# Designing a nanobody against ParE

The target is plasmid stabilization protein ParE from Pseudomonadaceae.

Target sequence: MLTIALTDKAQSDLEGIHEYYATICGSVVANRIVIDVLGELESLRTFSGLGRRSEFPGVRELVLGRYPYAAPYRVKGDQVQVLRVLHHSMDR

Starting nanobody, numbered sequentially along the chain: QVQLQESGGGLVQAGGSLRLSCAVSGSDSSIETADWYRQAPGKQRELVASLFLNLLRLYADSVKGRFTITRDNAKNTVYLQMNSLKPEDTAVYYCHALFDDDSSDGGYEDYWGQGTQVTVSS

Co-folded model of the target and the binder:
């Protein structure tokens, strides 16, 4: 089973997501959203091919089902490295 | 029934350290998020630190580099190590946790502790 690693940029992205929802819905709701996002990423430990291929070699993209985010990631050794957690644009 | 019990608060001089503990009882082992909040008199409760699974730790800007949240799964306990304490850290500190509920609906249940007073004198 692979391990999940978040890059510094992915951590910063999640901090931004948390701050956004904490401002509009409060910290408890923001925590629930962040744990939901992380829960979708955890599926990659077992199913690292679940994301679609991206335009960048070796990088796949998991489109989150519950929130409008996509997470580019790569598999390196026994790690799934989550590179970003970005608001999904329809033109991507 | 899940219960959260804080301990480790008290009076400390500025520059000092305290370690808060939050003992979790009555749970399975499915803590999704553990948090520390604080509330000073006349102010709104604010998030201090969050630990999401084993993947992500978040801190309020005012405590970054001084506070550390950790979890000891063997003791079912969440900690907040508070270093370089300042008078503005004076507050009641609350433990909060989200658990995966046992229903097939995939929701979360949240629980709060009763709070522990931290007082930092100059």
């Amino acid at each position: 089973m692979l391990t999940i690693a978040l890059t510094d940029k992915a951590q910063s992205d999640l901090e931004g997501i948390h701050e956004y929802y904490a401002t509009i819905c409060g910290s408890v709701v923001a925590n629930r959203i962040v744990i939901d996002v992380l829960g979708e990423l955890e599926s990659l430990r077992t199913f690292s091919g679940l994301g679609r291929r991206s335009e960048f070699p070796g990088v796949r993209e998991l489109v989150l089902g519950r929130y409008p985010y996509a997470a580019p990631y790569r598999v390196k050794g026994d790690q799934v490295q989550v590179l970003r957690v970005l608001h999904h644009s329809m033109d991507r | 029934q899940v219960q959260l019990q804080e301990s480790g608060g008290g009076l400390v001089q500025a520059g000092g350290s305290l370690r808060l503990s939050c003992a979790v009882s009555g749970s399975d082992s499915s803590i999704e998020t553990a948090d520390w909040y604080r509330q000073a008199p006349g102010k709104q409760r604010e998030l201090v630190a969050s630990l999401f699974l084993n993947l992500l730790r978040l801190y309020a800007d005012s405590v970054k580099g001084r506070f550390t949240i950790t979890r000891d799964n063997a003791k079912n306990t969440v900690y907040l190590q508070m270093n370089s304490l300042k008078p503005e850290d004076t507050a009641v500190y609350y433990c909060h946790a989200l658990f995966d509920d046992d229903s097939s609906d995939g929701g979360y249940e949240d629980y709060w502790g009763q709070g522990t007073q931290v007082t930092v004198s100059s």

All structures and binding outcomes here are computed, not measured.

## Round 1: phenylalanine 52 to leucine, leucine 58 to glycine

Q: Would these two mutations make the binder better?

A: Probably not; it looks far worse, and no reliable complex is predicted. In the starting binder's CDR2 loop, Phe52 rests against the target's helical Asn31, Val34, Ile35 and Leu38, while Leu58 meets target Glu15 and His18. Shrinking both probably removes too much packing surface.

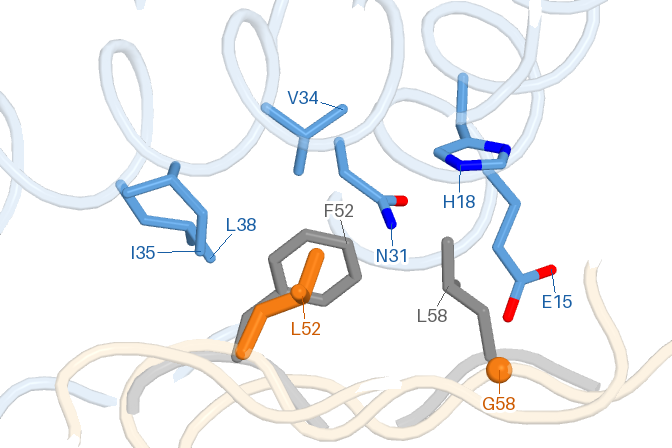
Phenylalanine 52 to leucine and leucine 58 to glycine (old gray, new orange), with target Glu15, His18, Asn31, Val34, Ile35 and Leu38 (blue). The close-ups each come from a single predicted structure, whose polar contacts are dashed; the discussion ignores those that don't recur across predictions.

## Round 2: leucine 55 to arginine, leucine 98 to asparagine

Q: Does this variant show enhanced predicted affinity over the starting design?

A: No, greatly diminished, with no dependable pose. Binder Leu55 normally contacts target Ile4 and Glu42, and Leu98 in CDR3 contacts target Asn31 and Arg32. Polar replacements may spoil that packing, though neither can be blamed alone.

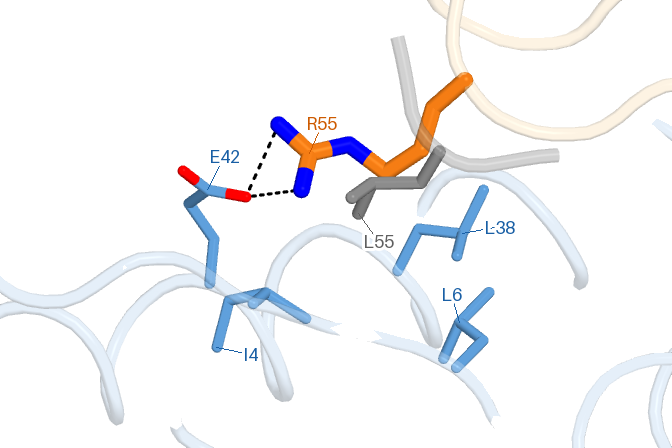
Leucine 55 to arginine, with target Ile4, Leu6, Leu38 and Glu42.

## Round 3: leucine 55 to glutamate, leucine 58 to threonine

Q: Suppose both mutations were introduced. What would happen to binding?

A: It would probably weaken sharply; the model cannot place the binder with confidence. Glutamate at 55 could repel target Glu42, and the shorter threonine may cover target Glu15 and His18 less well than leucine.

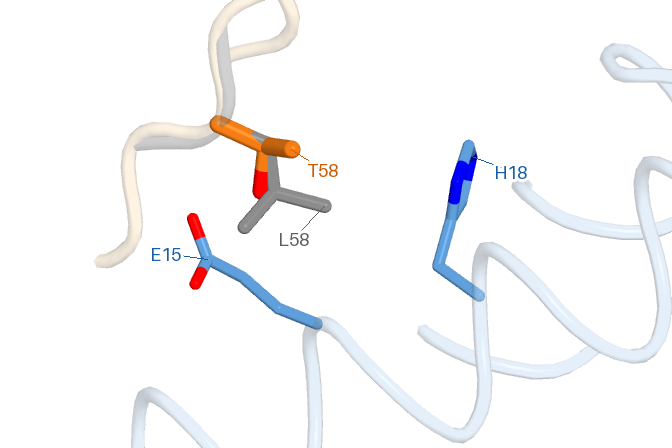
Leucine 58 to threonine, overlaid on the earlier pose, with target Glu15 and His18.

## Round 4: leucine 98 to glutamate, tyrosine 108 to arginine

Q: In the model, do these CDR3 mutations tighten or loosen the complex?

A: Neither; predicted binding is about the same. Binder Glu98 gives up leucine's contacts. Binder Tyr108 packs against target Ile35 and hydrogen-bonds to Asp36, whereas arginine sits near the like-charged target Arg32.

Binder Asp35 also loses its hydrogen bond to target Asn31, and framework Tyr37 and Leu47 leave target Ser27, while the binder's Arg57 backbone gains a hydrogen bond to target Gln11. The lost contacts seem dispensable or compensated.

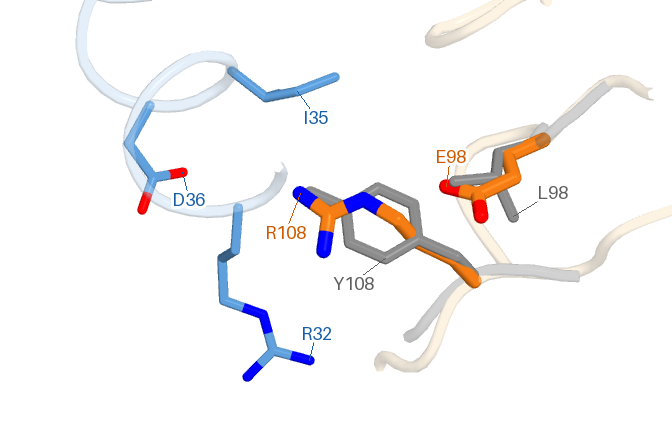
Tyrosine 108 to arginine and leucine 98 to glutamate, the old binder overlaid on the new pose, with target Arg32, Ile35 and Asp36.

## Round 5: phenylalanine 52 to arginine

Q: Relative to the starting design, would arginine at 52 be expected to raise or lower binding?

A: Lower it greatly, most likely. No trustworthy pose emerges. The binder's ring normally covers target Val34, Ile35 and Leu38, a hydrophobic patch that presumably cannot repay the cost of burying a charge.

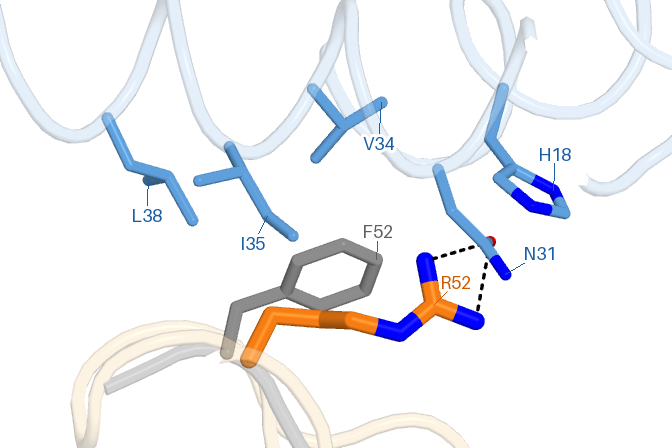
Phenylalanine 52 to arginine, with target His18, Asn31, Val34, Ile35 and Leu38.

## Round 6: leucine 56 to arginine

Q: Could leucine 56 to arginine give the binder a tighter hold?

A: No, a far looser hold is predicted, with no settled pose. Binder Leu56 bridges two target helices, touching Gln11 and Leu14 on one and Leu38 on the other. Arginine is probably too long and polar for that space.

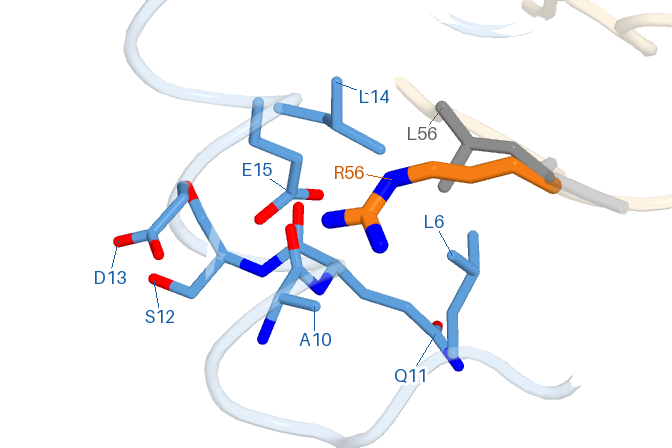
Leucine 56 to arginine, overlaid on the earlier pose, with target Leu6 and Ala10 through Glu15.

## Round 7: leucine 55 to valine, leucine 56 to isoleucine

Q: Would this pair make the binder better?

A: Probably not; it looks far worse, and its placement is uncertain. Both replacements stay hydrophobic but branch closer to the backbone. Shape therefore seems to matter for at least one of these leucines, which reach target Ile4 and Leu14, respectively.

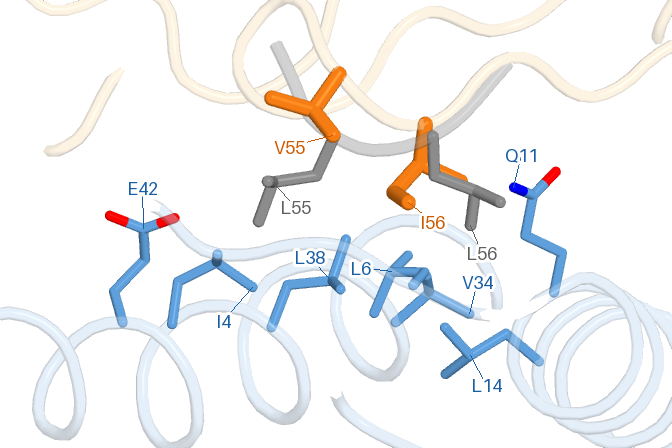
Leucine 55 to valine and leucine 56 to isoleucine, overlaid on the earlier pose, with target residues including Ile4, Leu14, Leu38 and Glu42.

## Round 8: phenylalanine 99 to isoleucine, tyrosine 108 to serine

Q: Does this variant show enhanced predicted affinity over the starting design?

A: No, comparable. Binder position 99 makes no lasting contact either way, and Ser108 only grazes target Arg32. Binder Thr33 gains packing against target Ile35, and the shifts at binder Asp35, Tyr37, Leu47 and Arg57 from round 4 recur. Tyrosine again appears replaceable.

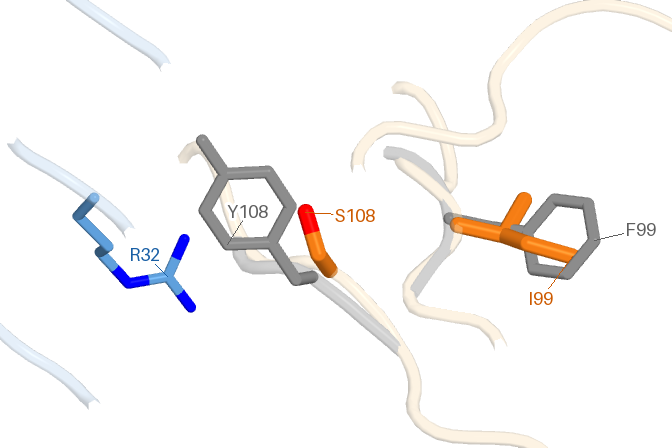
Tyrosine 108 to serine and phenylalanine 99 to isoleucine, the old binder overlaid on the new pose, with target Arg32.

## Round 9: glutamate 32 to tyrosine, phenylalanine 52 to tryptophan

Q: Suppose the binder took both mutations. How would binding respond?

A: It would probably weaken greatly, and no convincing complex is modelled. Binder Glu32, in CDR1, and Phe52 both lean on target Ile35, so two larger side chains may crowd that helix.

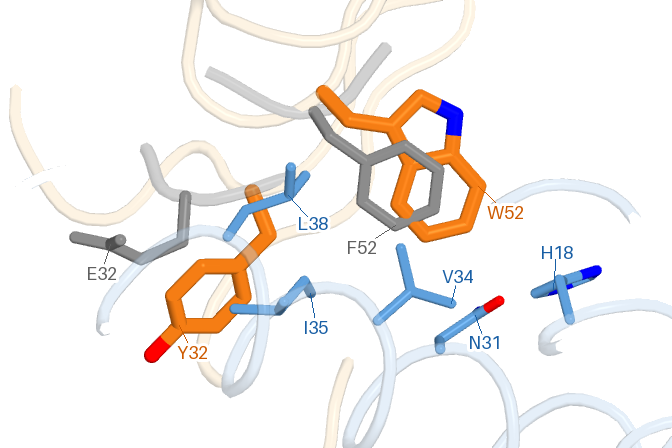
Phenylalanine 52 to tryptophan and glutamate 32 to tyrosine, with target His18, Asn31, Val34, Ile35 and Leu38.

## Round 10: serine 30 to arginine, threonine 33 to isoleucine

Q: In the model, do these CDR1 mutations tighten or loosen the complex?

A: They tighten it, and this becomes the best design so far. Binder Ser30 has no stable partner, but arginine forms a salt bridge with target Glu42. Binder Ile33 packs against target Asn31 and Ile35, which threonine only brushes. Either mutation, or both, could explain the gain.

Binder Phe52 also picks up target His18, while binder Asp35, Tyr37 and Leu47 lose their contacts.

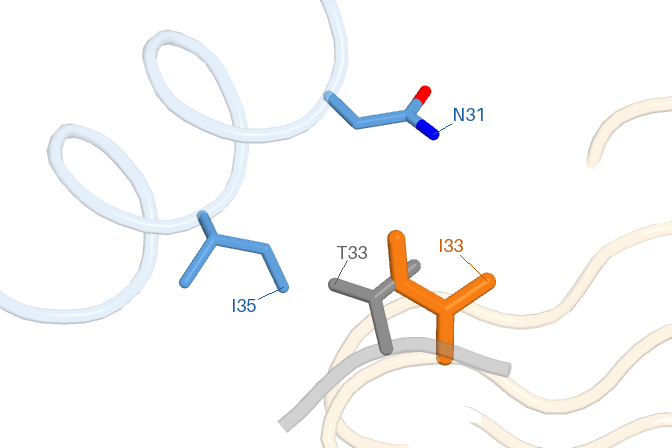
Threonine 33 to isoleucine, with target Asn31 and Ile35.

## Round 11: glutamate 32 to proline, phenylalanine 52 to histidine

Q: Relative to the best design so far, would this pair be expected to raise or lower binding?

A: Lower it steeply, most likely, leaving no reliable pose. Histidine may be too small and polar for the target's hydrophobic patch, and proline could distort CDR1 beside target Ile35.

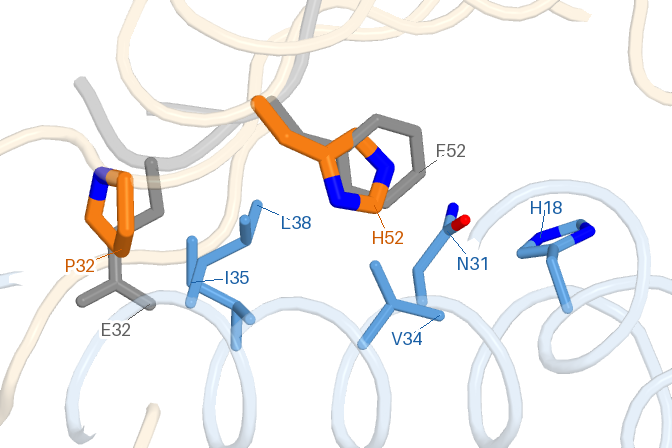
Phenylalanine 52 to histidine and glutamate 32 to proline, with target His18, Asn31, Val34, Ile35 and Leu38.

## Round 12: phenylalanine 52 to isoleucine

Q: Could isoleucine at 52 give the binder a tighter hold?

A: No, the predicted hold is looser. Isoleucine keeps target Val34 and Leu38 but loses His18, Asn31 and Ile35, although binder Tyr108 gains contact with that Ile35. Hydrophobicity alone apparently cannot replace the ring's reach.

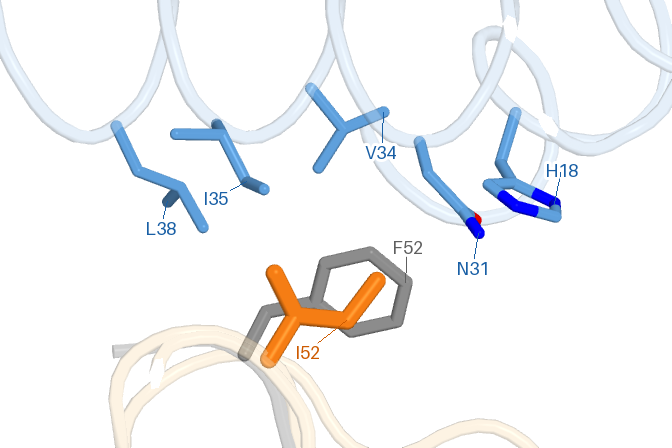
Phenylalanine 52 to isoleucine, with target His18, Asn31, Val34, Ile35 and Leu38.

## Round 13: aspartate 105 to serine

Q: Would aspartate 105 to serine make the binder better?

A: Probably not; it looks unchanged. Binder Asp105 only skims target Arg32, and serine has no persistent contact, so the charge probably contributes little.

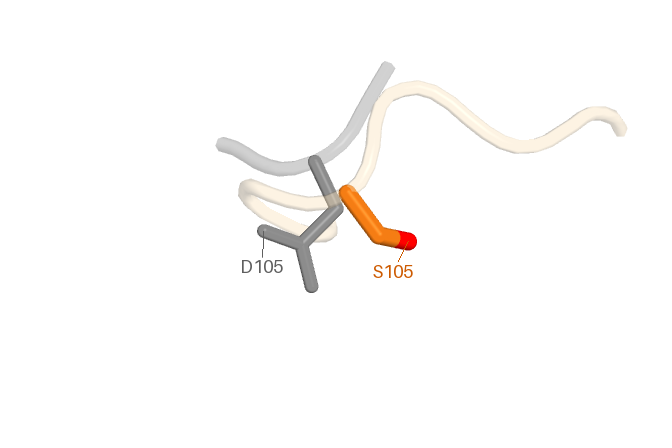
Aspartate 105 to serine, with no target residue near enough to draw.

## Round 14: glutamate 32 to leucine

Q: Does the leucine variant show enhanced predicted affinity over the best design so far?

A: Yes, enhanced, and the mutation is carried forward. Both side chains lie against target Ile35, but leucine offers a nonpolar surface with no charge to bury, probably a better match. Binder Tyr108 also gains packing there.

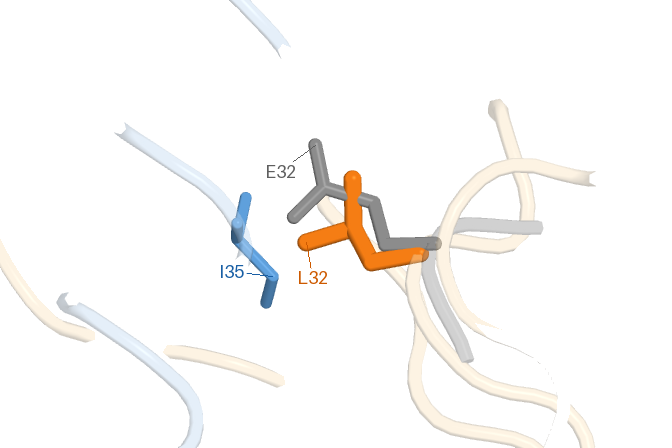
Glutamate 32 to leucine, with target Ile35.

## Round 15: leucine 32 to tryptophan, isoleucine 33 to glutamate

Q: Suppose these mutations were introduced. What would happen to binding?

A: It would probably weaken drastically, with no dependable placement. Binder Leu32 and Ile33 both cover target Ile35. Tryptophan may be too bulky there, and glutamate brings charge to a nonpolar contact.

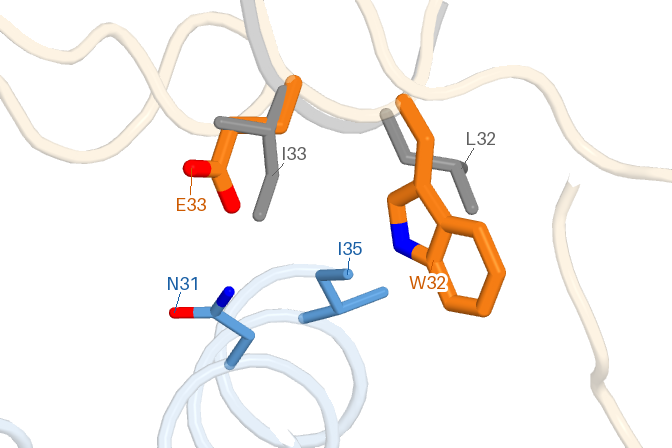
Isoleucine 33 to glutamate and leucine 32 to tryptophan, overlaid on the earlier pose, with target Asn31 and Ile35.

## Round 16: arginine 57 to threonine, glycine 106 to threonine

Q: In the model, do these threonines tighten or loosen the complex?

A: Neither; predicted binding stays similar. Binder Arg57 lightly touches target Gln11 and Glu15, while threonine hydrogen-bonds to Gln11 through backbone and side chain. Binder Thr106 just reaches target Arg32, unlike glycine. The new hydrogen bonds may merely replace bonds to water.

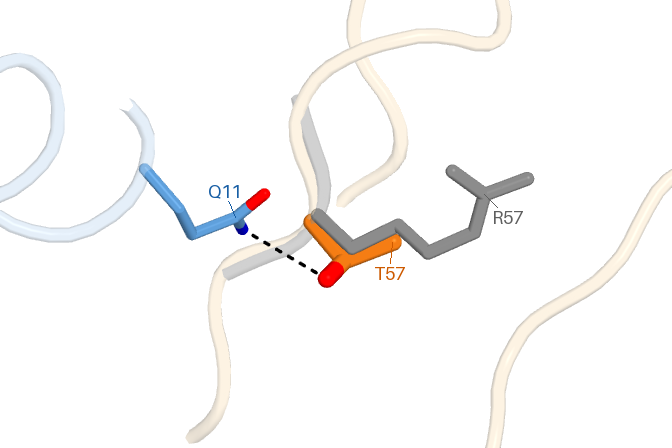
Arginine 57 to threonine, with target Gln11.

## Round 17: alanine 34 to aspartate, aspartate 100 to arginine

Q: Relative to the best design so far, would these mutations be expected to raise or lower binding?

A: Raise it, most likely, and both are kept. Binder position 34 has no stable target contact before or after. Binder position 100 gains only a glancing touch on target Ile35, which binder Tyr108 leaves. These contacts do not explain the improvement.

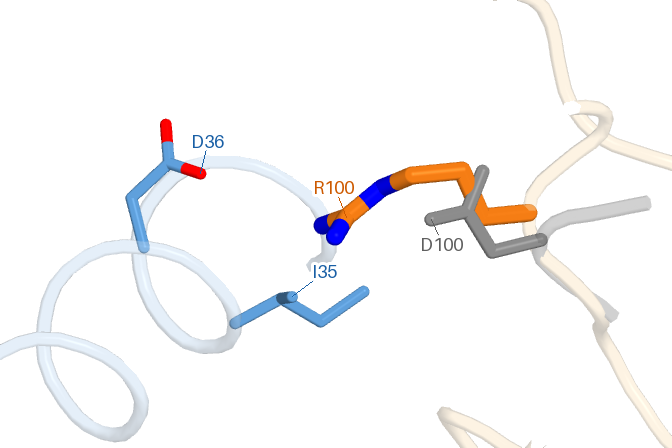
Aspartate 100 to arginine, with target Ile35 and Asp36.

## Round 18: glutamate 109 to alanine

Q: Could glutamate 109 to alanine give the binder a tighter hold?

A: No, the predicted hold stays similar. Neither side chain engages the target consistently, so there is probably little to gain or lose.

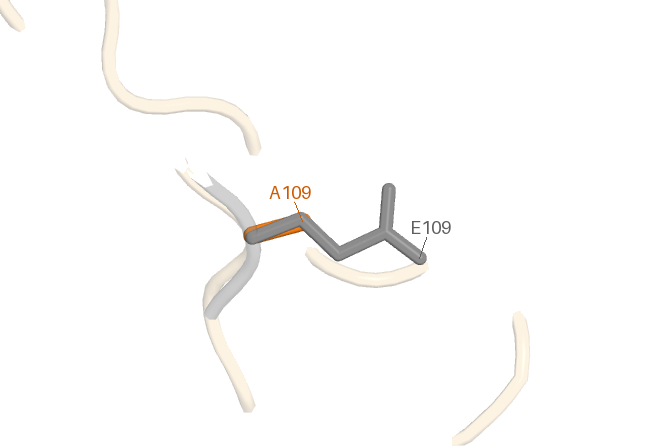
Glutamate 109 to alanine, with no target residue near enough to draw.

## Round 19: leucine 58 to arginine

Q: Would leucine 58 to arginine make the binder better?

A: Probably not; it looks worse. Arginine keeps target His18 but loses the packing against target Glu15, and forms no salt bridge with it. Leucine's compact shape seems to fit better.

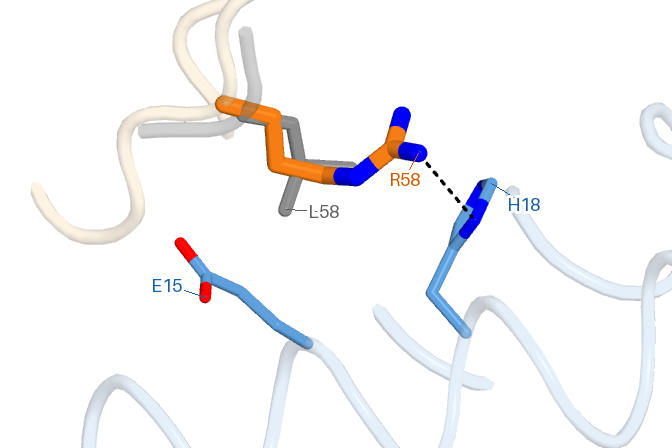
Leucine 58 to arginine, with target Glu15 and His18.

## The resulting design

The best design overall comes from round 17 and is predicted to bind far better than the start, with a confidently modelled interface. It carries serine 30 to arginine, glutamate 32 to leucine, threonine 33 to isoleucine, alanine 34 to aspartate and aspartate 100 to arginine.

Final sequence: QVQLQESGGGLVQAGGSLRLSCAVSGSDSRILIDDWYRQAPGKQRELVASLFLNLLRLYADSVKGRFTITRDNAKNTVYLQMNSLKPEDTAVYYCHALFRDDSSDGGYEDYWGQGTQVTVSS

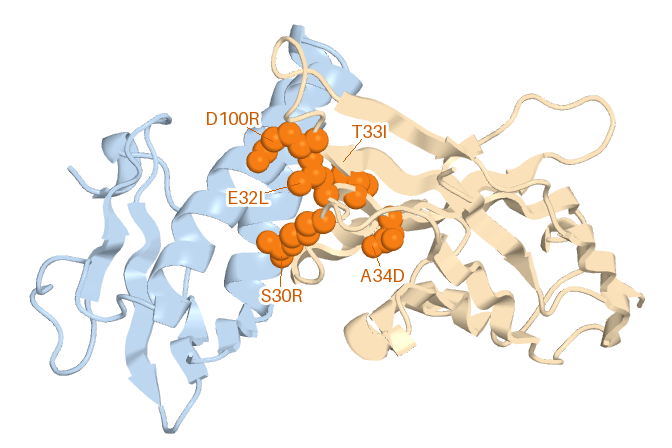
The whole final complex, target pale blue and binder pale orange, with side chains that differ from the start as orange spheres.

## What ParE wants from a binder

The predictions favor a closely fitted, hydrophobic CDR2. Binder Phe52 covers target Asn31, Val34 and Leu38, and binder leucines 53, 55 and 56 also gather around that Leu38. Binder Leu58 extends the interface to target Glu15 and His18. In CDR1, the favored combination is Leu32 and Ile33 against target Ile35, with Arg30 pairing with target Glu42. Binder Asp34 and Arg100 help as a pair for unclear reasons, while several CDR3 positions, including 105, 108 and 109, tolerate change.

The predictions argue against replacing binder Phe52, putting charge at 55, 56 or 58, or reshaping those leucines. Large aromatics at 32 and charge at 33 also look risky, though, like the changes at 55, they are tested only alongside other mutations.